# Nanobody substitutions at the interface with a Mesorhizobium carrier protein

The target was the carrier domain-containing protein from Mesorhizobium sp.

Target sequence: MGGMKLIREVYTGVDWPLLDSFGEHRPSRLMQDQVTEAIYAAIEEVNLQLPHEQRLEKSLQTRFFGPDGSGLDSLGLVNLIVLVEQKVEEHAGKSISLVNDEVMSLSDSPFESVAKLSNFITSQLQS

Starting nanobody: QVQLVESGGGLVQPGGSLRLSCAASGSISSFSIMGWYRQAPGKQRELVAHIINKAFTIYADSVKGRFTISRDNAKNTVYLQMNSLKPEDTAVYYCNEKQLEYVPSRGIYVVAYDSWGQGTQVTVSS

Here is the predicted structure of the unmutated complex.
């Protein structure tokens, strides 16, 4: 009987109270949460370089370039994307390339919002 | 280092169309942002459209759905197709190219060269 002997009785997470629960892993949502947290970490770091009134909100609804002149300029967007690559590797332990011709040419751009970017990255890392 | 030459401006009636061209005469060896800005009399220069690298486009809200930026991937030429023109679109239109350089020690891109064309006048009037 090797391994985790109290696995079942200690899990208190949202999806599952089972043995993997005490390791704080929730396989159905773990990757998405890690990716979203990585994007928020990138936003926090970019915000340090922005005036208070131009800072991005940490929300799934946040747009990286806005119709009303809010959000990042094009260089700022490029650098946010590079920072997201770095943070995803730090948070999820997996490498992803977003600054490339294939991703940049997608007609339904993943770079429009946090939600779109999180969904795109998660799908790439799971496929 | 890079020379940008705009063409295609002119006088057009409201509702009309124009196509601007911007040819870059230098070699671009890395990641770049190309696009169009405009400046109306008495106003600040404003972004119209960018194309990042070869295909990623960003538009000002005032031109979305009416203007289309595109790039000839065989050349360093950027186009701005302007449809459904309005008097508010009257301005000098400037082509811009920002050549980006990755800085490994900082983990970011910076602008290595920031080049501007001389501008082309677009006038939308009856």
């Amino acid at each position: 009987m090797g391994g985790m002997k109290l696995i079942r009785e200690v899990y208190t997470g949202v999806d599952w109270p089972l043995l993997d629960s005490f390791g704080e892993h929730r396989p159905s949502r773990l990757m998405q949460d890690q990716v979203t947290e990585a994007i928020y970490a990138a936003i926090e770091e970019v915000n340090l370089q922005l005036p208070h009134e131009q800072r991005l909100e940490k929300s799934l609804q946040t747009r990286f370039f806005g119709p009303d002149g809010s959000g990042l300029d094009s260089l700022g967007l490029v650098n946010l994307i590079v920072l997201v690559e770095q943070k995803v590797e730090e948070h999820a332990g997996k490498s992803i390339s977003l600054v490339n011709d294939e991703v940049m040419s997608l007609s339904d751009s993943p770079f429009e919002s946090v939600a779109k970017l999180s969904n795109f990255i998660t799908s790439q890392l799971q496929s | 280092q890079v020379q940008l030459v705009e063409s295609g401006g002119g006088l057009v009636q409201p509702g009309g169309s124009l196509r601007l061209s911007c040819a870059a005469s230098g070699s671009i060896s890395s990641f770049s942002i190309m696009g169009w800005y405009r400046q109306a009399p008495g106003k600040q220069r404003e972004l119209v459209a960018h194309i990042i690298n070869k295909a990623f486009t960003i538009y000002a809200d005032s031109v979305k759905g009416r203007f289309t930026i595109s790039r000839d991937n065989a050349k360093n030429t950027v186009y701005l197709q302007m449809n459904s023109l309005k008097p508010e679109d009257t301005a000098v239109y400037y082509c811009n190219e920002k050549q980006l350089e990755y800085v490994p020690s900082r983990g970011i891109y910076v602008v290595a060269y920031d080049s501007w064309g001389q501008g082309t006048q677009v006038t939308v009037s009856s």

None of these nanobodies was made or assayed; all structures and binding effects are predictions.

## CDR2 and the target surface around M104

The first mutant was I33W+F56Y (numbered sequentially along the chain). Nanobody I33 had rested on target S74 and L75, and F56 on target F65, L77, M104, S109 and F111. Computed binding went down sharply. No reliable bound structure emerged, so crowding by the larger side chains was only a possible explanation. The starting design remained the current lead.

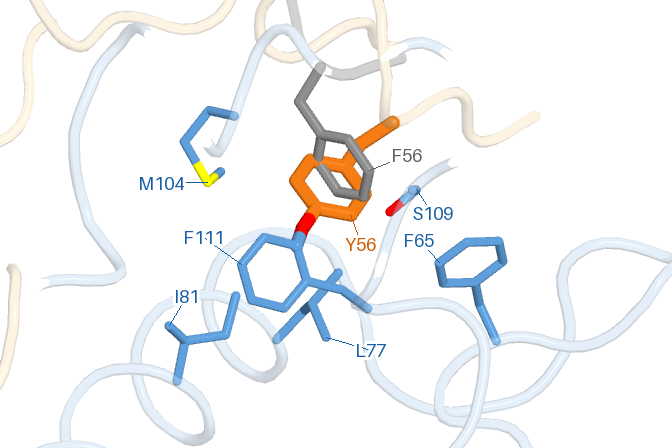
F56Y, with the old side chain in gray, the new one in orange and target residues, including F65, M104 and F111, in blue. These views use one predicted model apiece and draw its polar contacts as dashes; the description keeps to bonds found in a majority of the models.

F56L+I108L changed the same phenylalanine and a CDR3 residue that lay against target N79. This mutant ranked better and became the current lead. L56 retained target M104 and F111, including a backbone hydrogen bond to M104, while L108 only grazed N79. These reduced contacts did not explain the gain.

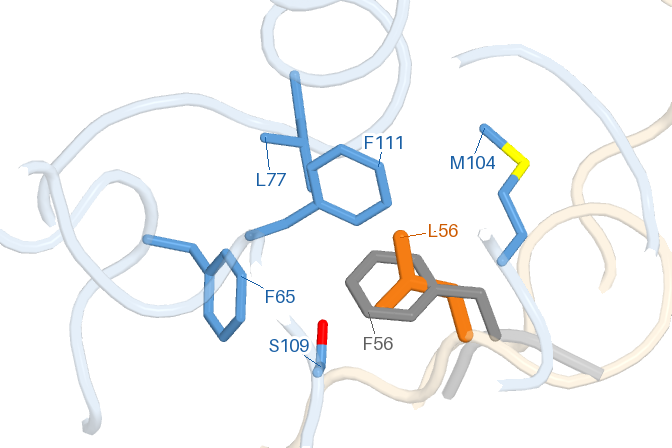
F56L beside target F65, L77, M104 and F111.

L56V+L100K replaced two leucines, the first on target M104 and F111 and the second on target L75 and V78. The calculation strongly disfavored it. V56 met target F65, L77 and F111 but lost M104, K100 kept only V78, and nanobody K54 lost its salt bridge to target D101. Placing a charge against nonpolar residues may have been costly.

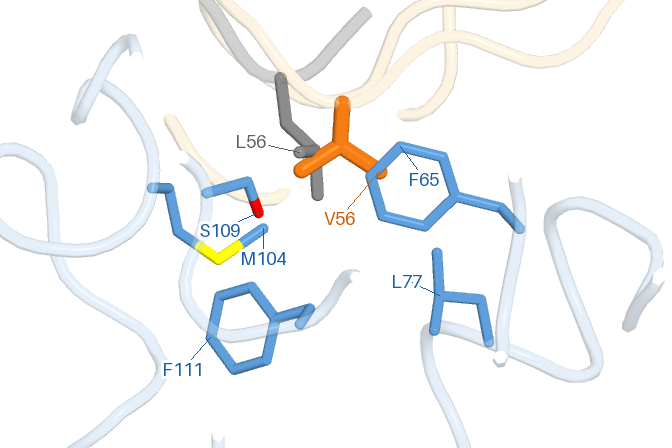
L56V among target F65, L77, M104 and F111.

## Target S74, its helix and the neighboring surface

In H50D+Y102R, the outgoing histidine had hydrogen-bonded to target S74, and the tyrosine had brushed target V82 and Q86. Computed binding went up, and both substitutions were carried forward. D50 preserved the S74 bond, and R102 remained peripheral. Nanobody L108 now reached target V82 and L83, and the R106 backbone bonded to target Q86. This closer CDR3 fit may have outweighed losses that included the L56 backbone bond.

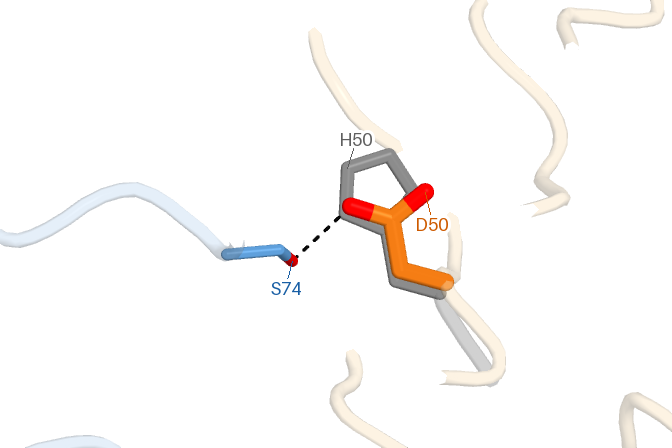
H50D next to target S74.

F31Y+Y109N altered two aromatic residues: F31 had covered target V78 and V99, and Y109 target V78 and V82. The mutant was far inferior by the score. Y31 kept only V99, and N109 added a hydrogen bond to target N79 but left both valines. The polar contact probably could not replace the lost hydrophobic packing.

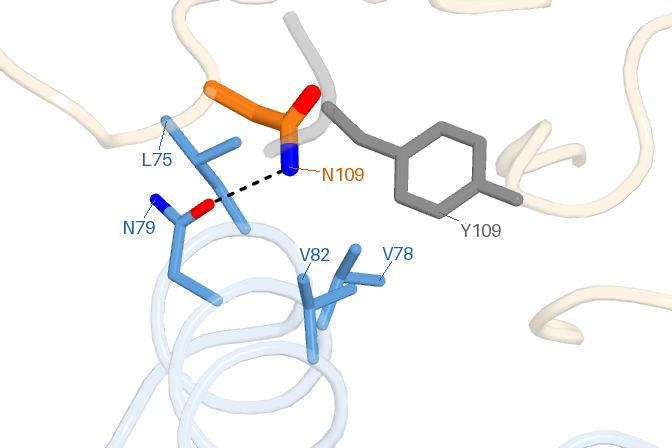
Y109N near target V78, N79 and V82.

N53G+K98Q removed an asparagine that bonded to target D101 and touched M104, along with a lysine that had no persistent target contact. The ranking was essentially unchanged, and the current lead was retained. Neither new residue engaged the target steadily, but nanobody I52 gained contact with target M104, perhaps compensating.

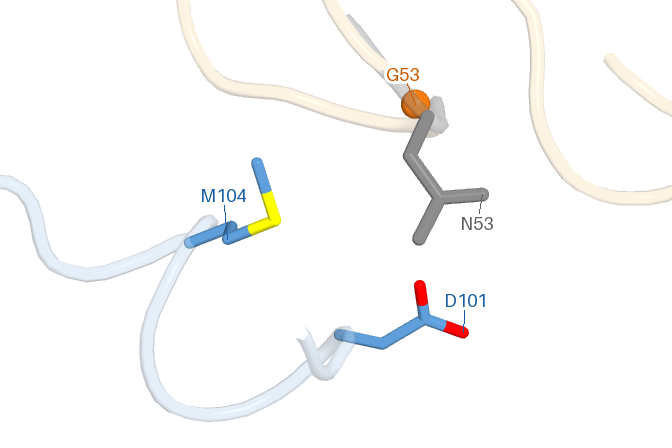
N53G beside target D101 and M104.

D50H+R102F exchanged the aspartate bonded to target S74 and the arginine that skimmed target V82. It ranked worse. H50 still bonded to S74 and F102 remained marginal, but nanobody L108 lost target V82 and L83, and R106 its bond to target Q86. Aspartate at 50 or arginine at 102 therefore seemed to support the CDR3 fit indirectly.

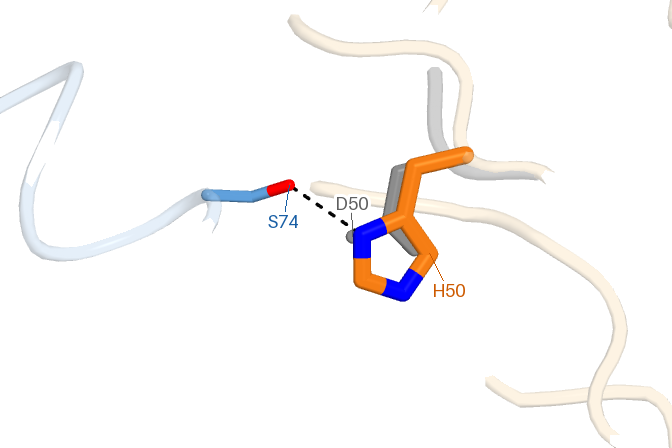
D50H next to target S74.

F31D+I58S replaced the ring on target V78 and V99 and an isoleucine in light contact with target S74 and L77. Computed binding fell. D31 had no lasting contact, S58 lay against target D73, and nanobody D50 came close to that same acidic residue. Lost nonpolar packing and charge repulsion were both plausible causes.

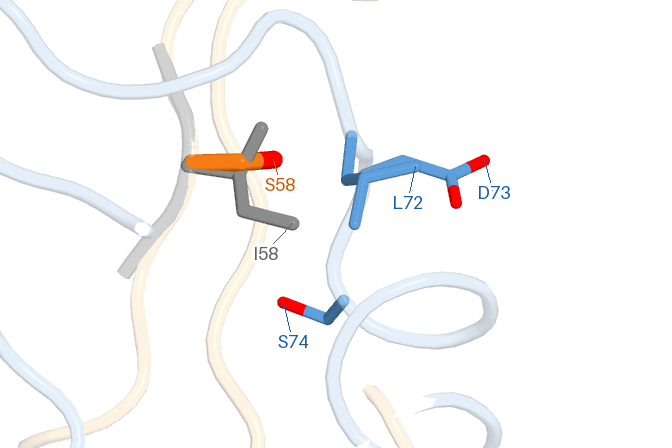
I58S near target L72, D73 and S74, with the old binder overlaid on the new pose.

I52T+I58V shortened two isoleucines: I52 had sat on target S74 and V78, and I58 at the edge of S74 and L77. The pair was disfavored by the calculation. V58 settled against S74, but T52 scarcely reached V78, and nanobody N53 lost its bond to target D101. Threonine was probably too small or polar for this site.

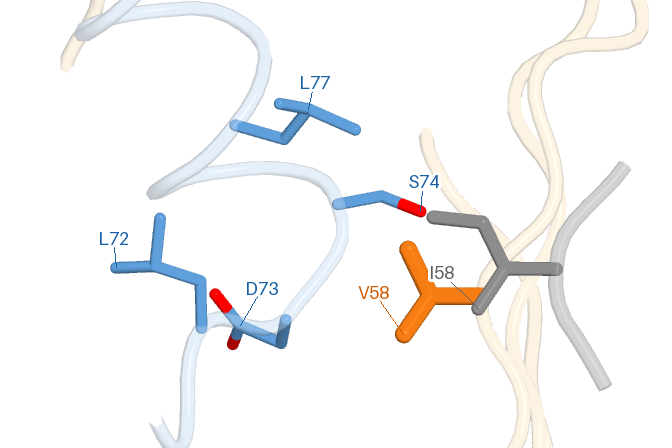
I58V beside target D73, S74 and L77.

## CDR3 and the target helix toward Q86

I33Y+G107S enlarged one residue that leaned on target S74 and another that lightly touched target V82 and Q86. The mutant was inferior by the score. Both new residues kept those contacts, but nanobody R106 lost its bond to Q86 and L108 its contact with V82. Added bulk or reduced backbone freedom may have displaced the loop.

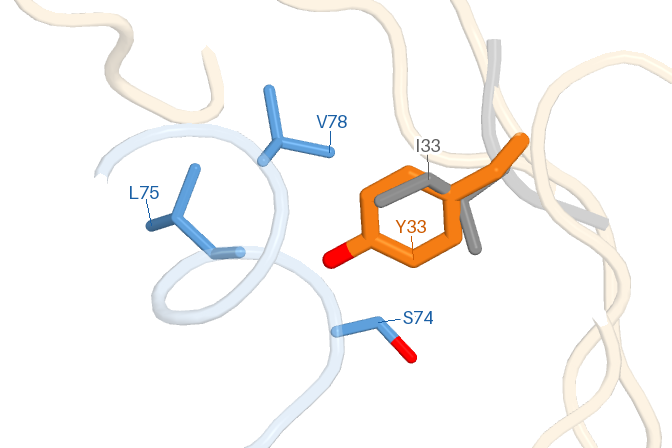
I33Y near target S74, L75 and V78.

G107D+L108I changed the same glycine and the leucine that spanned target N79, V82 and L83. It ranked worse than the current lead. D107 hydrogen-bonded to target Q86, but the R106 backbone bond disappeared and I108 only brushed N79. Isoleucine, which branches closer to the backbone, apparently fitted this part of the helix less well.

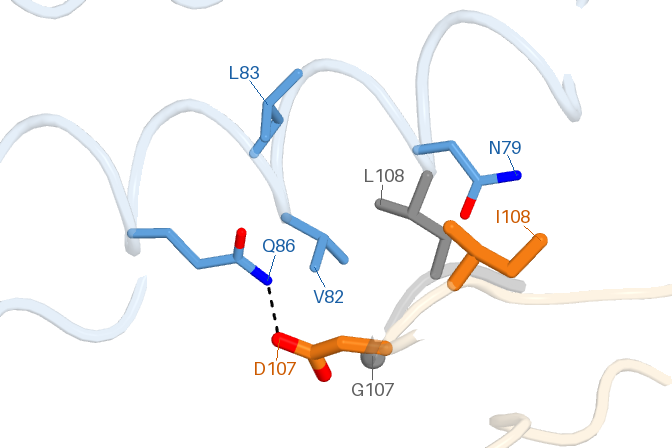
G107D+L108I against target N79, V82, L83 and Q86.

N53P+Y109N replaced the asparagine at target D101 and M104 and the tyrosine over target V78 and V82. Computed binding dropped steeply. P53 made only faint contact with target V78 and V99, and N109 again traded the valines for a bond to N79. Both mutants containing Y109N thus ranked far worse, which suggested that the ring mattered, although it was never changed alone.

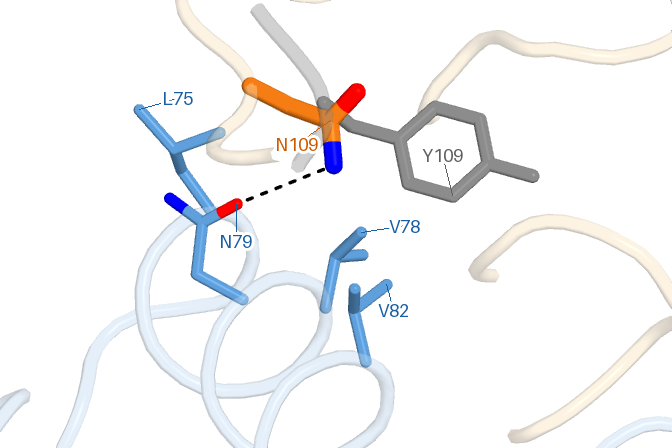
Y109N beside target L75, V78, N79 and V82.

## The nonpolar surface around target L77 and V78

L56F+L100M substituted the leucine on target M104 and the one on target L75 and V78. The calculation disfavored this mutant. F56 touched target F65, L77, M104 and F111, whereas M100 hardly met L75. The ring's broader contact either brought no benefit or failed to offset looser packing at 100.

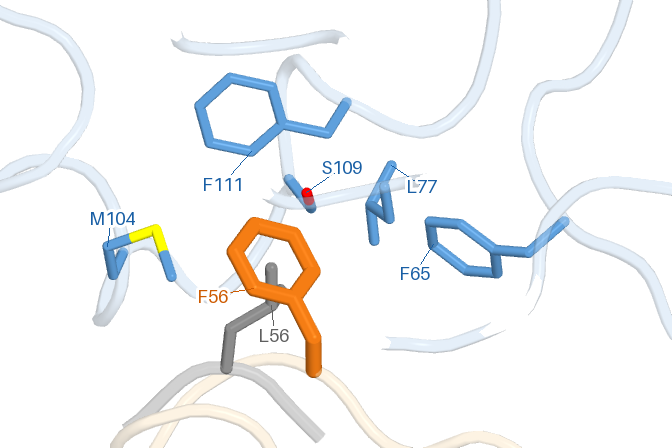
L56F among target F65, L77, M104 and F111.

F31I+L56I replaced the phenylalanine on target V78 and V99 and the leucine on target M104. It was superior by the score and became the current lead. I31 held both valines, I56 shifted to target F65, L77 and F111, and nanobody I52, K54 and I58 gained contacts with target L77, S105 and D73, respectively. CDR2 appeared to sit more snugly. V56 had reached the same patch in a far inferior mutant, so either isoleucine's extra carbon mattered or the accompanying substitutions did.

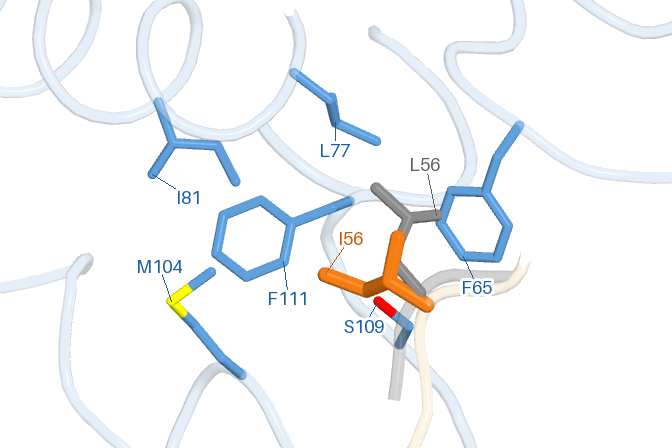
L56I near target F65, L77, M104 and F111, with the old binder overlaid on the new pose.

In I52L+L108V, the isoleucine had contacted target S74, L77 and V78, and the leucine target N79, V82 and L83. Computed binding went down. L52 kept V78 but exchanged S74 and L77 for target M104, V108 only grazed N79, and nanobody K75 lost a salt bridge to target D101. Side-chain shape seemed to matter even when hydrophobic character was conserved.

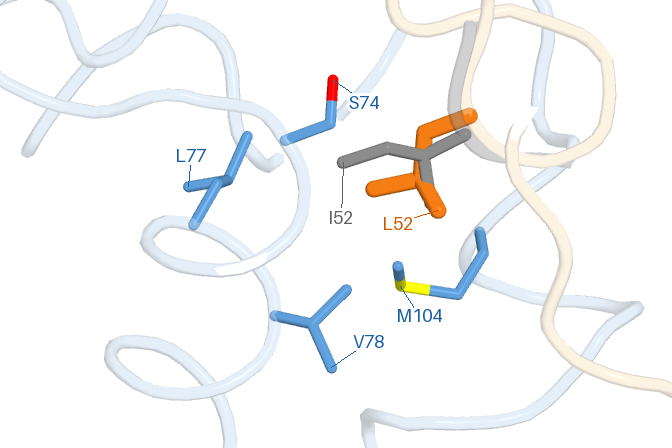
I52L beside target S74, L77, V78 and M104.

## The interface as a whole

The best design carried F31I+H50D+F56I+Y102R+I108L. It ranked far better than the starting nanobody, and its interface was predicted with confidence.

Final nanobody: QVQLVESGGGLVQPGGSLRLSCAASGSISSISIMGWYRQAPGKQRELVADIINKAITIYADSVKGRFTISRDNAKNTVYLQMNSLKPEDTAVYYCNEKQLERVPSRGLYVVAYDSWGQGTQVTVSS

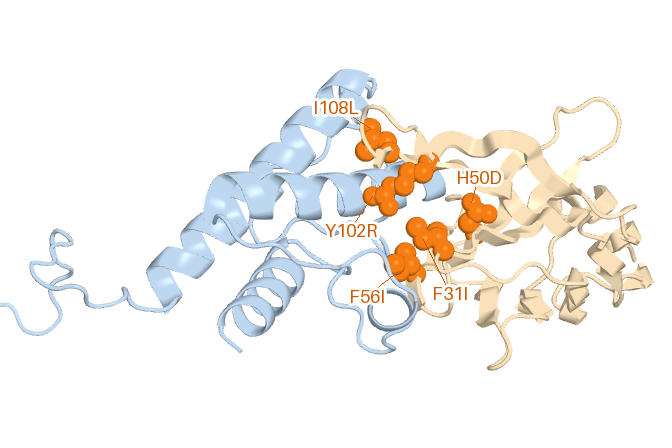
The final complex, with the target in pale blue, the nanobody in pale orange and side chains that differ from the start as orange spheres.

The predictions favored well-fitted nonpolar side chains along the target helix and the adjoining patch. Nanobody I31 covered target V78 and V99, I52 met S74, L77 and V78, and I56 met F65, L77 and F111. In CDR3, L108 spanned target N79, V82 and L83, and the Y109 ring covered V78 and V82. Polar contacts completed the interface: nanobody D50 with target S74, N53 and K75 with target D101, and R106 with target E45 and Q86. Of these, N53 appeared dispensable.

The predictions disfavored mutants with aspartate at 31 or 107, lysine or methionine at 100, large aromatics at 33, asparagine at 109, or even close substitutes for I52 and L108. Because substitutions came in pairs, each of these preferences remained an inference. Overall, computed binding favored preserving the hydrophobic fit over exchanging it for a new hydrogen bond.